# Editing a nanobody against ribosomal protein uS2c

The target was small ribosomal subunit protein uS2c (rps2) from Bigelowiella natans.

Target sequence, possibly a single domain: MNFELKNFNTIRINKNQTILIKTTNLENSSKEDTYQFILKMLKAGVHFGHKIKKWNPKMSPFIYQKLQGIHIIDIIQSYTYLKKACKLVYSKSLTDNYNTFLFVGTKKQSPIPNSIFYHASRCNSFYINNKWLSGMLTNWENTTRSINTLKYLKVYQKTNMFSKLSMKTHSIIDKKKNRLEKYFGGIQNMTSLPSTVILVGQHNEITASKECRKLGINNITILDTDCNPEFVDLFIPANDDSSSSLNLILGELQVAINIGRQKFCENLKTWKNSSSILKQI

Starting nanobody, numbered sequentially along the chain: EVQLVESGGGLVQPGGSLRLSCAASGFTFSDNYMAWYRQAPGKGRELVAGIYSDDSTSYADSVKGRFTISRDNAKNTLYLQMNSLRPEDTAVYYCAADDYTWGSYRYTDHWGQGTLVTVSS

Structure prediction before any mutation:
Amino acid sequence: MNFELKNFNTIRINKNQTILIKTTNLENSSKEDTYQFILKMLKAGVHFGHKIKKWNPKMSPFIYQKLQGIHIIDIIQSYTYLKKACKLVYSKSLTDNYNTFLFVGTKKQSPIPNSIFYHASRCNSFYINNKWLSGMLTNWENTTRSINTLKYLKVYQKTNMFSKLSMKTHSIIDKKKNRLEKYFGGIQNMTSLPSTVILVGQHNEITASKECRKLGINNITILDTDCNPEFVDLFIPANDDSSSSLNLILGELQVAINIGRQKFCENLKTWKNSSSILKQI
Amino acid sequence: EVQLVESGGGLVQPGGSLRLSCAASGFTFSDNYMAWYRQAPGKGRELVAGIYSDDSTSYADSVKGRFTISRDNAKNTLYLQMNSLRPEDTAVYYCAADDYTWGSYRYTDHWGQGTLVTVSS
């Protein structure tokens, strides 16, 4: 590209394609940070959608163009919605009332389960990355019973009474514990319903989405070009097949949660110091 | 430059009502956590009510059912409707905004100067 409009920069997607990004004069460092982040999103492949014939027409407003048989997602909208999602999870982590997050993604033979585990673990959040069992949230009493059974079996396996049991009984109990760990391990420390659920792979997680709606729990969903935006409260139009795309998006959500929790801890210190000083007077 | 300006404070009798307003300039509410805090004489600052970008709200137990937080994003204004006021609600009320700059991973607190609410017979 051999020209640049006064208020525009250009980004090369590939050899034959370029897009224009509007910039403003007075926030050059902020504009440069935005530009660099959009380049990072492009490098991660956030903009690569599914094959054209697999698309959902309701995603039309978020599709920039067609390229070699696939839809290209509008990276500017991906950025805008990711920004909104990060600001939301940051703000929710500032208070005790809304500081419980559940990451959900179970699509087999995809990078989704591993990415969900990795990012949820790194922001002290909960996850379901194997299989969503119907009623996990809407039948919370039953879910709590399963969690308590898992915790009990973990402790029981360490007792002398367990060491005295037959080899057959050992195997039965170990299989039960492993099944419960598989489905409930990521939520075993979740004492109440989550305030916010982060979903990846809408088609695999329809039951989870419906349970969130029934319970009034916010969900944030990564929507690829074959997804329905009408089923979600806040979404991020993005590639949900690529490890690099998922890790970028979930990584930003992870960081936002951690920053908000750090500020929450700082606020508690400030309140404690002020209260302690006043009580001494 | 960001400015938060509170108004609507004053003297009111117990059981009365007041509506506080917080007008913002240089800052847009729509994606940010906003809150009302108060500080009674000789006491620490406490959270009264908060509102998130998705319009969900939270309240301190002491004001739940009596106070209502809301906002008008078109007017860039935060409100606190205070009903059934009690003498213990006497305090300086502060508007606060949390401005999280995504991308640089920084946050900035913005505070108003406060508006005095006095509840006495």

No experiment stands behind the structures or binding outcomes described here; all are computed predictions.

## Design 1: S53N + Y105H

The binder received S53N + Y105H, and predicted binding was essentially unchanged. In CDR2, N53 rested against target L88, which serine had only grazed. In CDR3, H105 kept the tyrosine's hydrogen bond to target E252, but the smaller ring no longer reached I259. The framework gained contacts with target S275 and L278, while binder D98 lost its salt bridge to target K263. These changes may have cancelled out. The starting nanobody remained the running best.

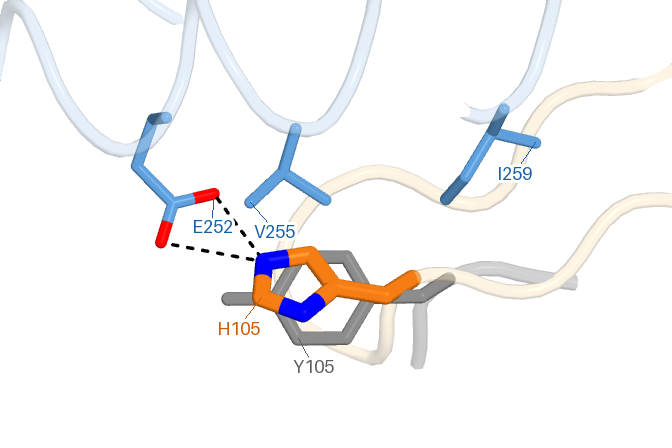
Y105H beside target E252, V255 and I259, with the old side chain gray, the new one orange and target residues blue. Each close-up shows one of several predicted models, with close polar atoms joined by dashes; some don't hold up in repeat predictions, and the text doesn't count them.

## Design 2: N32D + A97R

With N32D + A97R, predicted binding ranked alongside the running best. In CDR1, D32 turned a glancing contact with target K87 into a salt bridge, while CDR3 position 97 made no steady contact as either residue. The new charge pair may have barely repaid the cost of shedding water. Neither edit was kept.

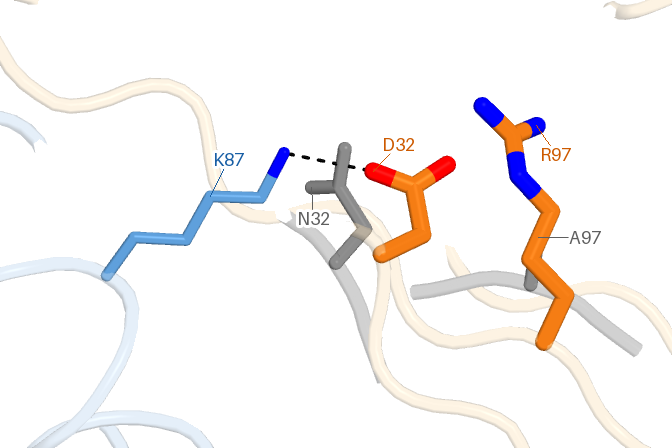
N32D + A97R, shown with target K87.

## Design 3: D31Y + W102L

All told, the D31Y + W102L variant was predicted to bind more strongly. In CDR1, D31 had merely brushed target K87, whereas Y31 lay against target K84, whose long aliphatic stem can suit an aromatic ring. In CDR3, L102 occupied the same pocket as tryptophan, lined by target F37, Y79, L82, K83, C86 and E252. Leucine matched its largely nonpolar lining but gave up the hydrogen bond to E252.

Nearby, binder D99 gained a salt bridge to target K87, and binder Y100 reached target C86. This comparison could not divide the credit between the edits, and both entered the running best.

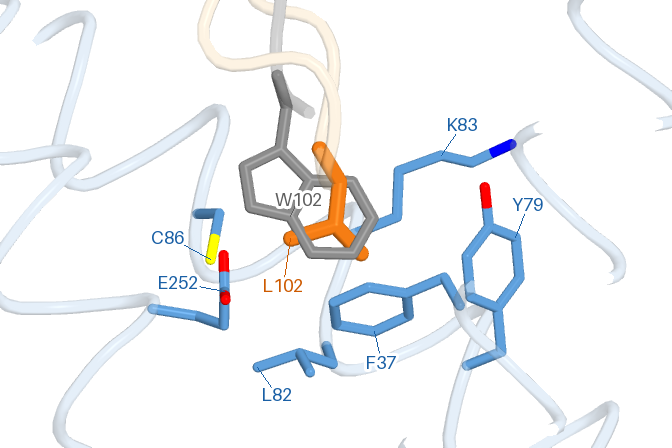
W102L among target F37, Y79, L82, K83, C86 and E252.

## Design 4: G50A + L102W

Following G50A + L102W, the modelled complex showed about the same binding. In CDR2, A50 lightly touched target T95, where glycine had made no steady contact. W102 recovered its hydrogen bond to target E252, but the salt bridges from binder D98 and D99 to target K263 and K87 disappeared. The running best stayed design 3.

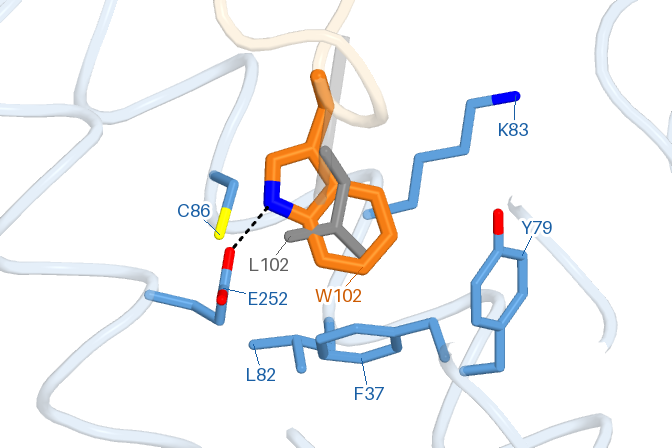
L102W among target F37, Y79, L82, K83, C86 and E252.

## Design 5: L102E + R106N

Compared with the running best, the binder carrying L102E + R106N showed a loss of predicted affinity. E102 hydrogen-bonded to target Y79 but lost leucine's contacts with F37, L82 and E252. Further along CDR3, N106 formed hydrogen bonds to target Q17 and T24, where arginine had lacked a steady partner. A carboxylate in a mostly nonpolar pocket, near acidic E252, was the likelier cause, although neither edit was tested alone. Both were discarded.

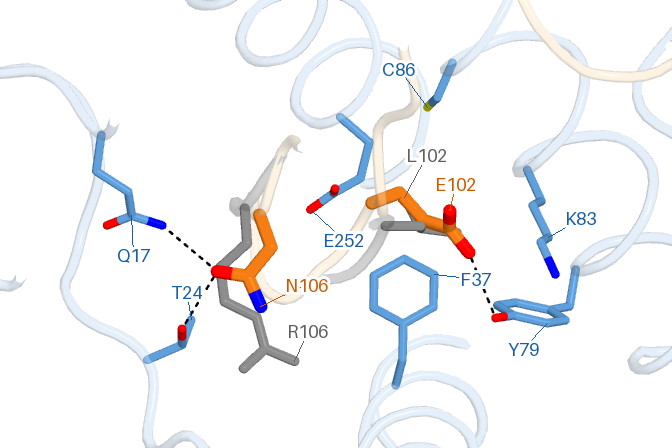
L102E + R106N with target Q17, T24, F37, Y79, K83, C86 and E252.

## Design 6: L102W

Per the model, binding after L102W moved sharply downward. Tryptophan touched the same pocket residues as leucine and added the hydrogen bond to target E252, but the binder shifted. Its D99 lost the salt bridge to target K87, and its Y100 left target C86.

Those contacts had also vanished in design 4, so they did not explain the size of the drop. The two designs differed only by G50A, suggesting that alanine offset the cost of tryptophan in this background. The running best retained L102.

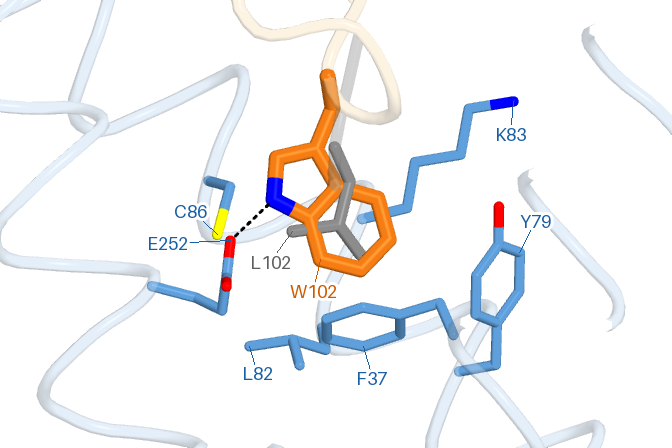
L102W in the pocket formed by target F37, Y79, L82, K83, C86 and E252.

## Design 7: S104R + Y105H

CDR3 received S104R + Y105H, and the predicted outcome was no appreciable change. S104 had hydrogen-bonded to target D33; arginine formed a salt bridge there and reached target L26 and S29. H105 preserved the contacts with target E252 and V255 while adding N16 and L20. The wider footprint brought no computed advantage, and the edits were dropped.

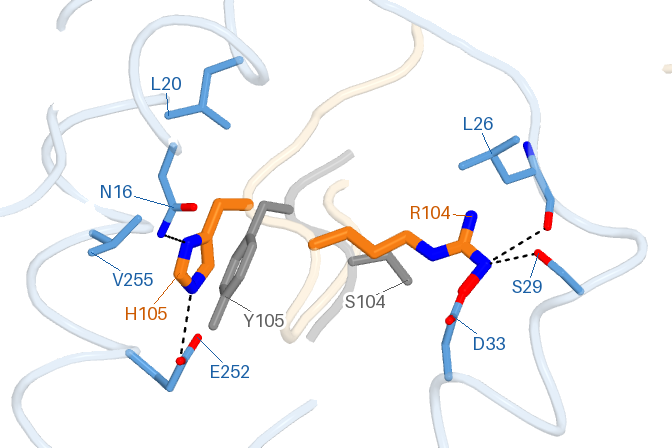
S104R + Y105H with target N16, L20, L26, S29, D33, E252 and V255.

## Design 8: S58H + L102W + G103L

With S58H + L102W + G103L, predicted binding ranked slightly above the running best. In CDR2, H58 only skimmed target T95, as serine had. W102 again hydrogen-bonded to target E252. Its neighbor L103 covered target D33, F37 and Y79, where glycine had scarcely met F37.

The binder repositioned, bringing its Y105 against target I259 but losing contacts that included its R45 with target W271 and its D99 with target K87. Extra nonpolar burial by L103 may have helped make tryptophan acceptable, though no variant isolated it. All three edits were carried forward.

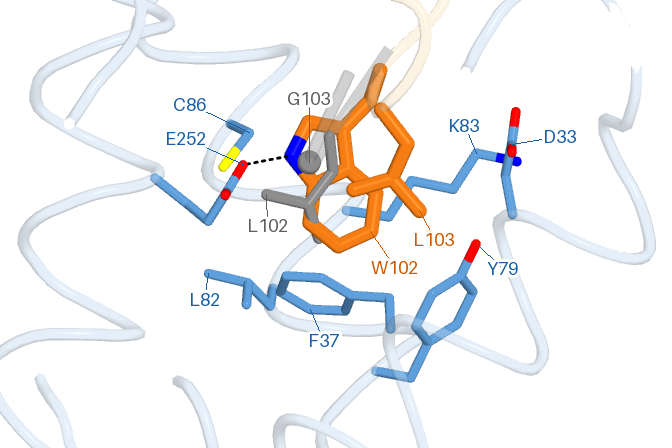
L102W + G103L with target D33, F37, Y79, L82, K83, C86 and E252.

## Design 9: S104R

Overall, the S104R variant was expected to bind no differently. Serine now only grazed target L26 and D33, while arginine made a salt bridge to D33. Binder R45 also regained target W271. Immobilizing and desolvating a long, charged side chain may have consumed the benefit. Design 8 remained the running best.

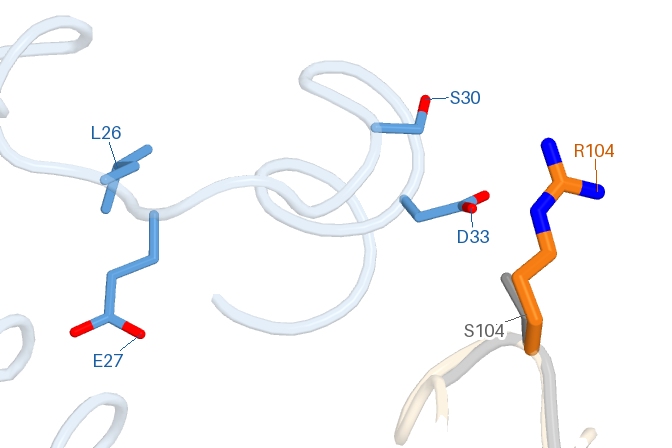
S104R near target L26, E27, S30 and D33.

## Design 10: S53N + L103P + S104R

Following S53N + L103P + S104R, computed binding was about unchanged. N53 replaced serine's faint contacts with a hydrogen bond to target S91, and R104 again paired with target D33. P103 held on to target F37 but lost leucine's contacts with D33 and Y79. The binder also shifted, and gains and losses plausibly balanced. None of the edits was adopted.

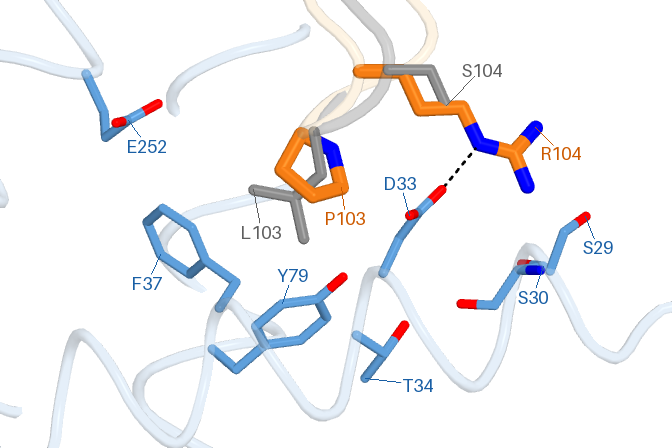
L103P + S104R with target S29, S30, D33, T34, F37, Y79 and E252.

## Design 11: S53L

Relative to the running best, the binder carrying S53L showed no real change in predicted affinity. Leucine settled against target K87 and L88, which serine had hardly touched, but the binder moved and its Y31 left target K84. As with asparagine, closer contact at position 53 brought no evident benefit, and serine stayed.

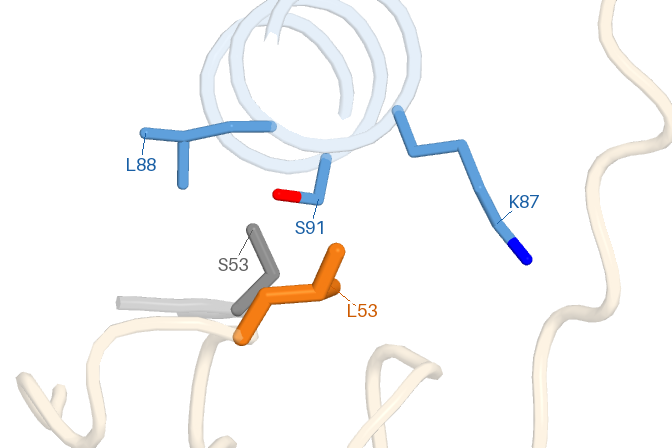
S53L beside target K87, L88 and S91.

## Design 12: G50A + S104R

Per the model, binding after G50A + S104R moved upward. A50 added a light touch on target T95, and R104 formed its salt bridge to target D33. The binder resettled with its R45 against target W271, its L47 against target T95 and its D109 against target K263. Its D54 lost polar contacts with target K92 and N218, and its Y31 left target K84.

Since S104R alone had tied, G50A apparently made the difference, perhaps by adjusting how the binder sat against the target. Whether it needed R104 was untested. Both edits joined the running best.

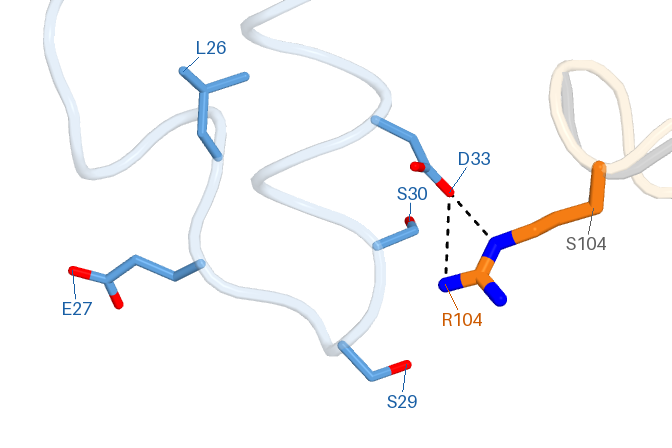
S104R with target L26, E27, S29, S30 and D33.

## Design 13: H58L + Y100N + W102F

The binder received H58L + Y100N + W102F, and predicted binding declined steeply. Previously, H58 had leaned on target T95, Y100 had nestled among target C86, K87, Y90, A256 and I259, and W102 had filled its pocket. The variant could not be placed reliably, so its contacts were unknown. Shrinking two well-packed aromatics probably undermined CDR3, but no single edit could be blamed. All were rejected.

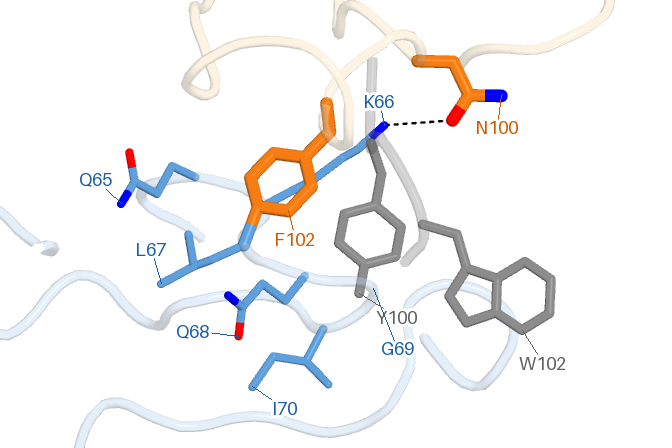
Y100N + W102F, with the old binder laid onto the new pose, near target Q65, K66, L67, Q68, G69 and I70.

## Design 14: S56Y

With S56Y, predicted binding ranked far below the running best. This CDR2 serine had hydrogen-bonded to target K92, and the tyrosine variant yielded no trustworthy binding geometry. Tyrosine also carries a hydroxyl, but its ring may have displaced that group and crowded the interface. The edit was not kept.

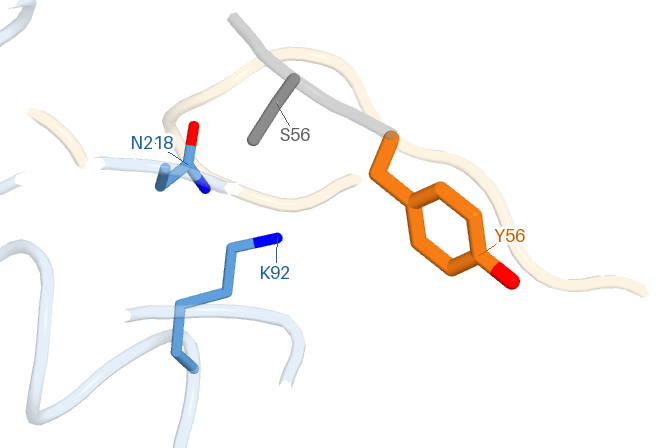
S56Y near target K92 and N218.

## The overall best design

Design 12 was the overall best, with predicted binding far better than at the start and a confidently modelled interface. It carried D31Y + G50A + S58H + G103L + S104R.

Final sequence: EVQLVESGGGLVQPGGSLRLSCAASGFTFSYNYMAWYRQAPGKGRELVAAIYSDDSTHYADSVKGRFTISRDNAKNTLYLQMNSLRPEDTAVYYCAADDYTWLRYRYTDHWGQGTLVTVSS

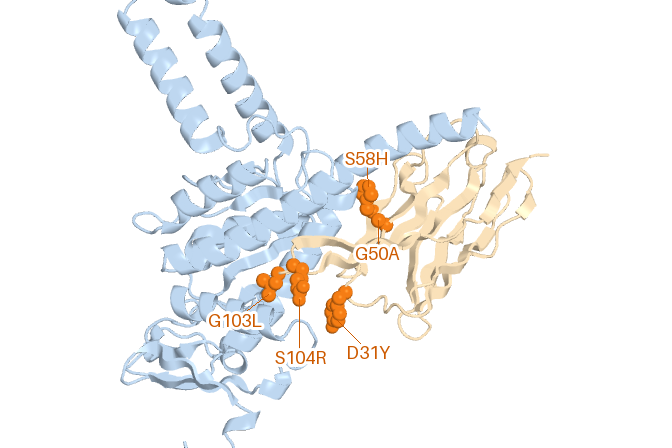
The final complex, with the target pale blue, the binder pale orange and side chains that differ from the start as orange spheres.

## What this target wants from a binder

The predictions favored a CDR3 that laid large, mostly nonpolar side chains against the target's helices: Y100 near target Y90 and I259, leucine or tryptophan at 102 in the pocket, and L103 over target F37 and Y79. Tryptophan depended on context, matching or edging past leucine only alongside A50 or with H58 and L103.

Around this core, the favored binder offered D98 and D109 to target K263, D99 to target K87 and R104 to target D33, with hydrogen bonds from Y105 and Y107 to target E252 and E266. In CDR2, the models preferred alanine at 50 and the small serine at 56, with Y52 against target T95. Framework Y37, R45 and W111 surrounded target W271.

The predictions argued against bulk at binder position 56 and, less directly, against an acid at 102 or shrinking 100 and 102 together. An added salt bridge or closer packing at 53 was not in itself enough to raise predicted affinity.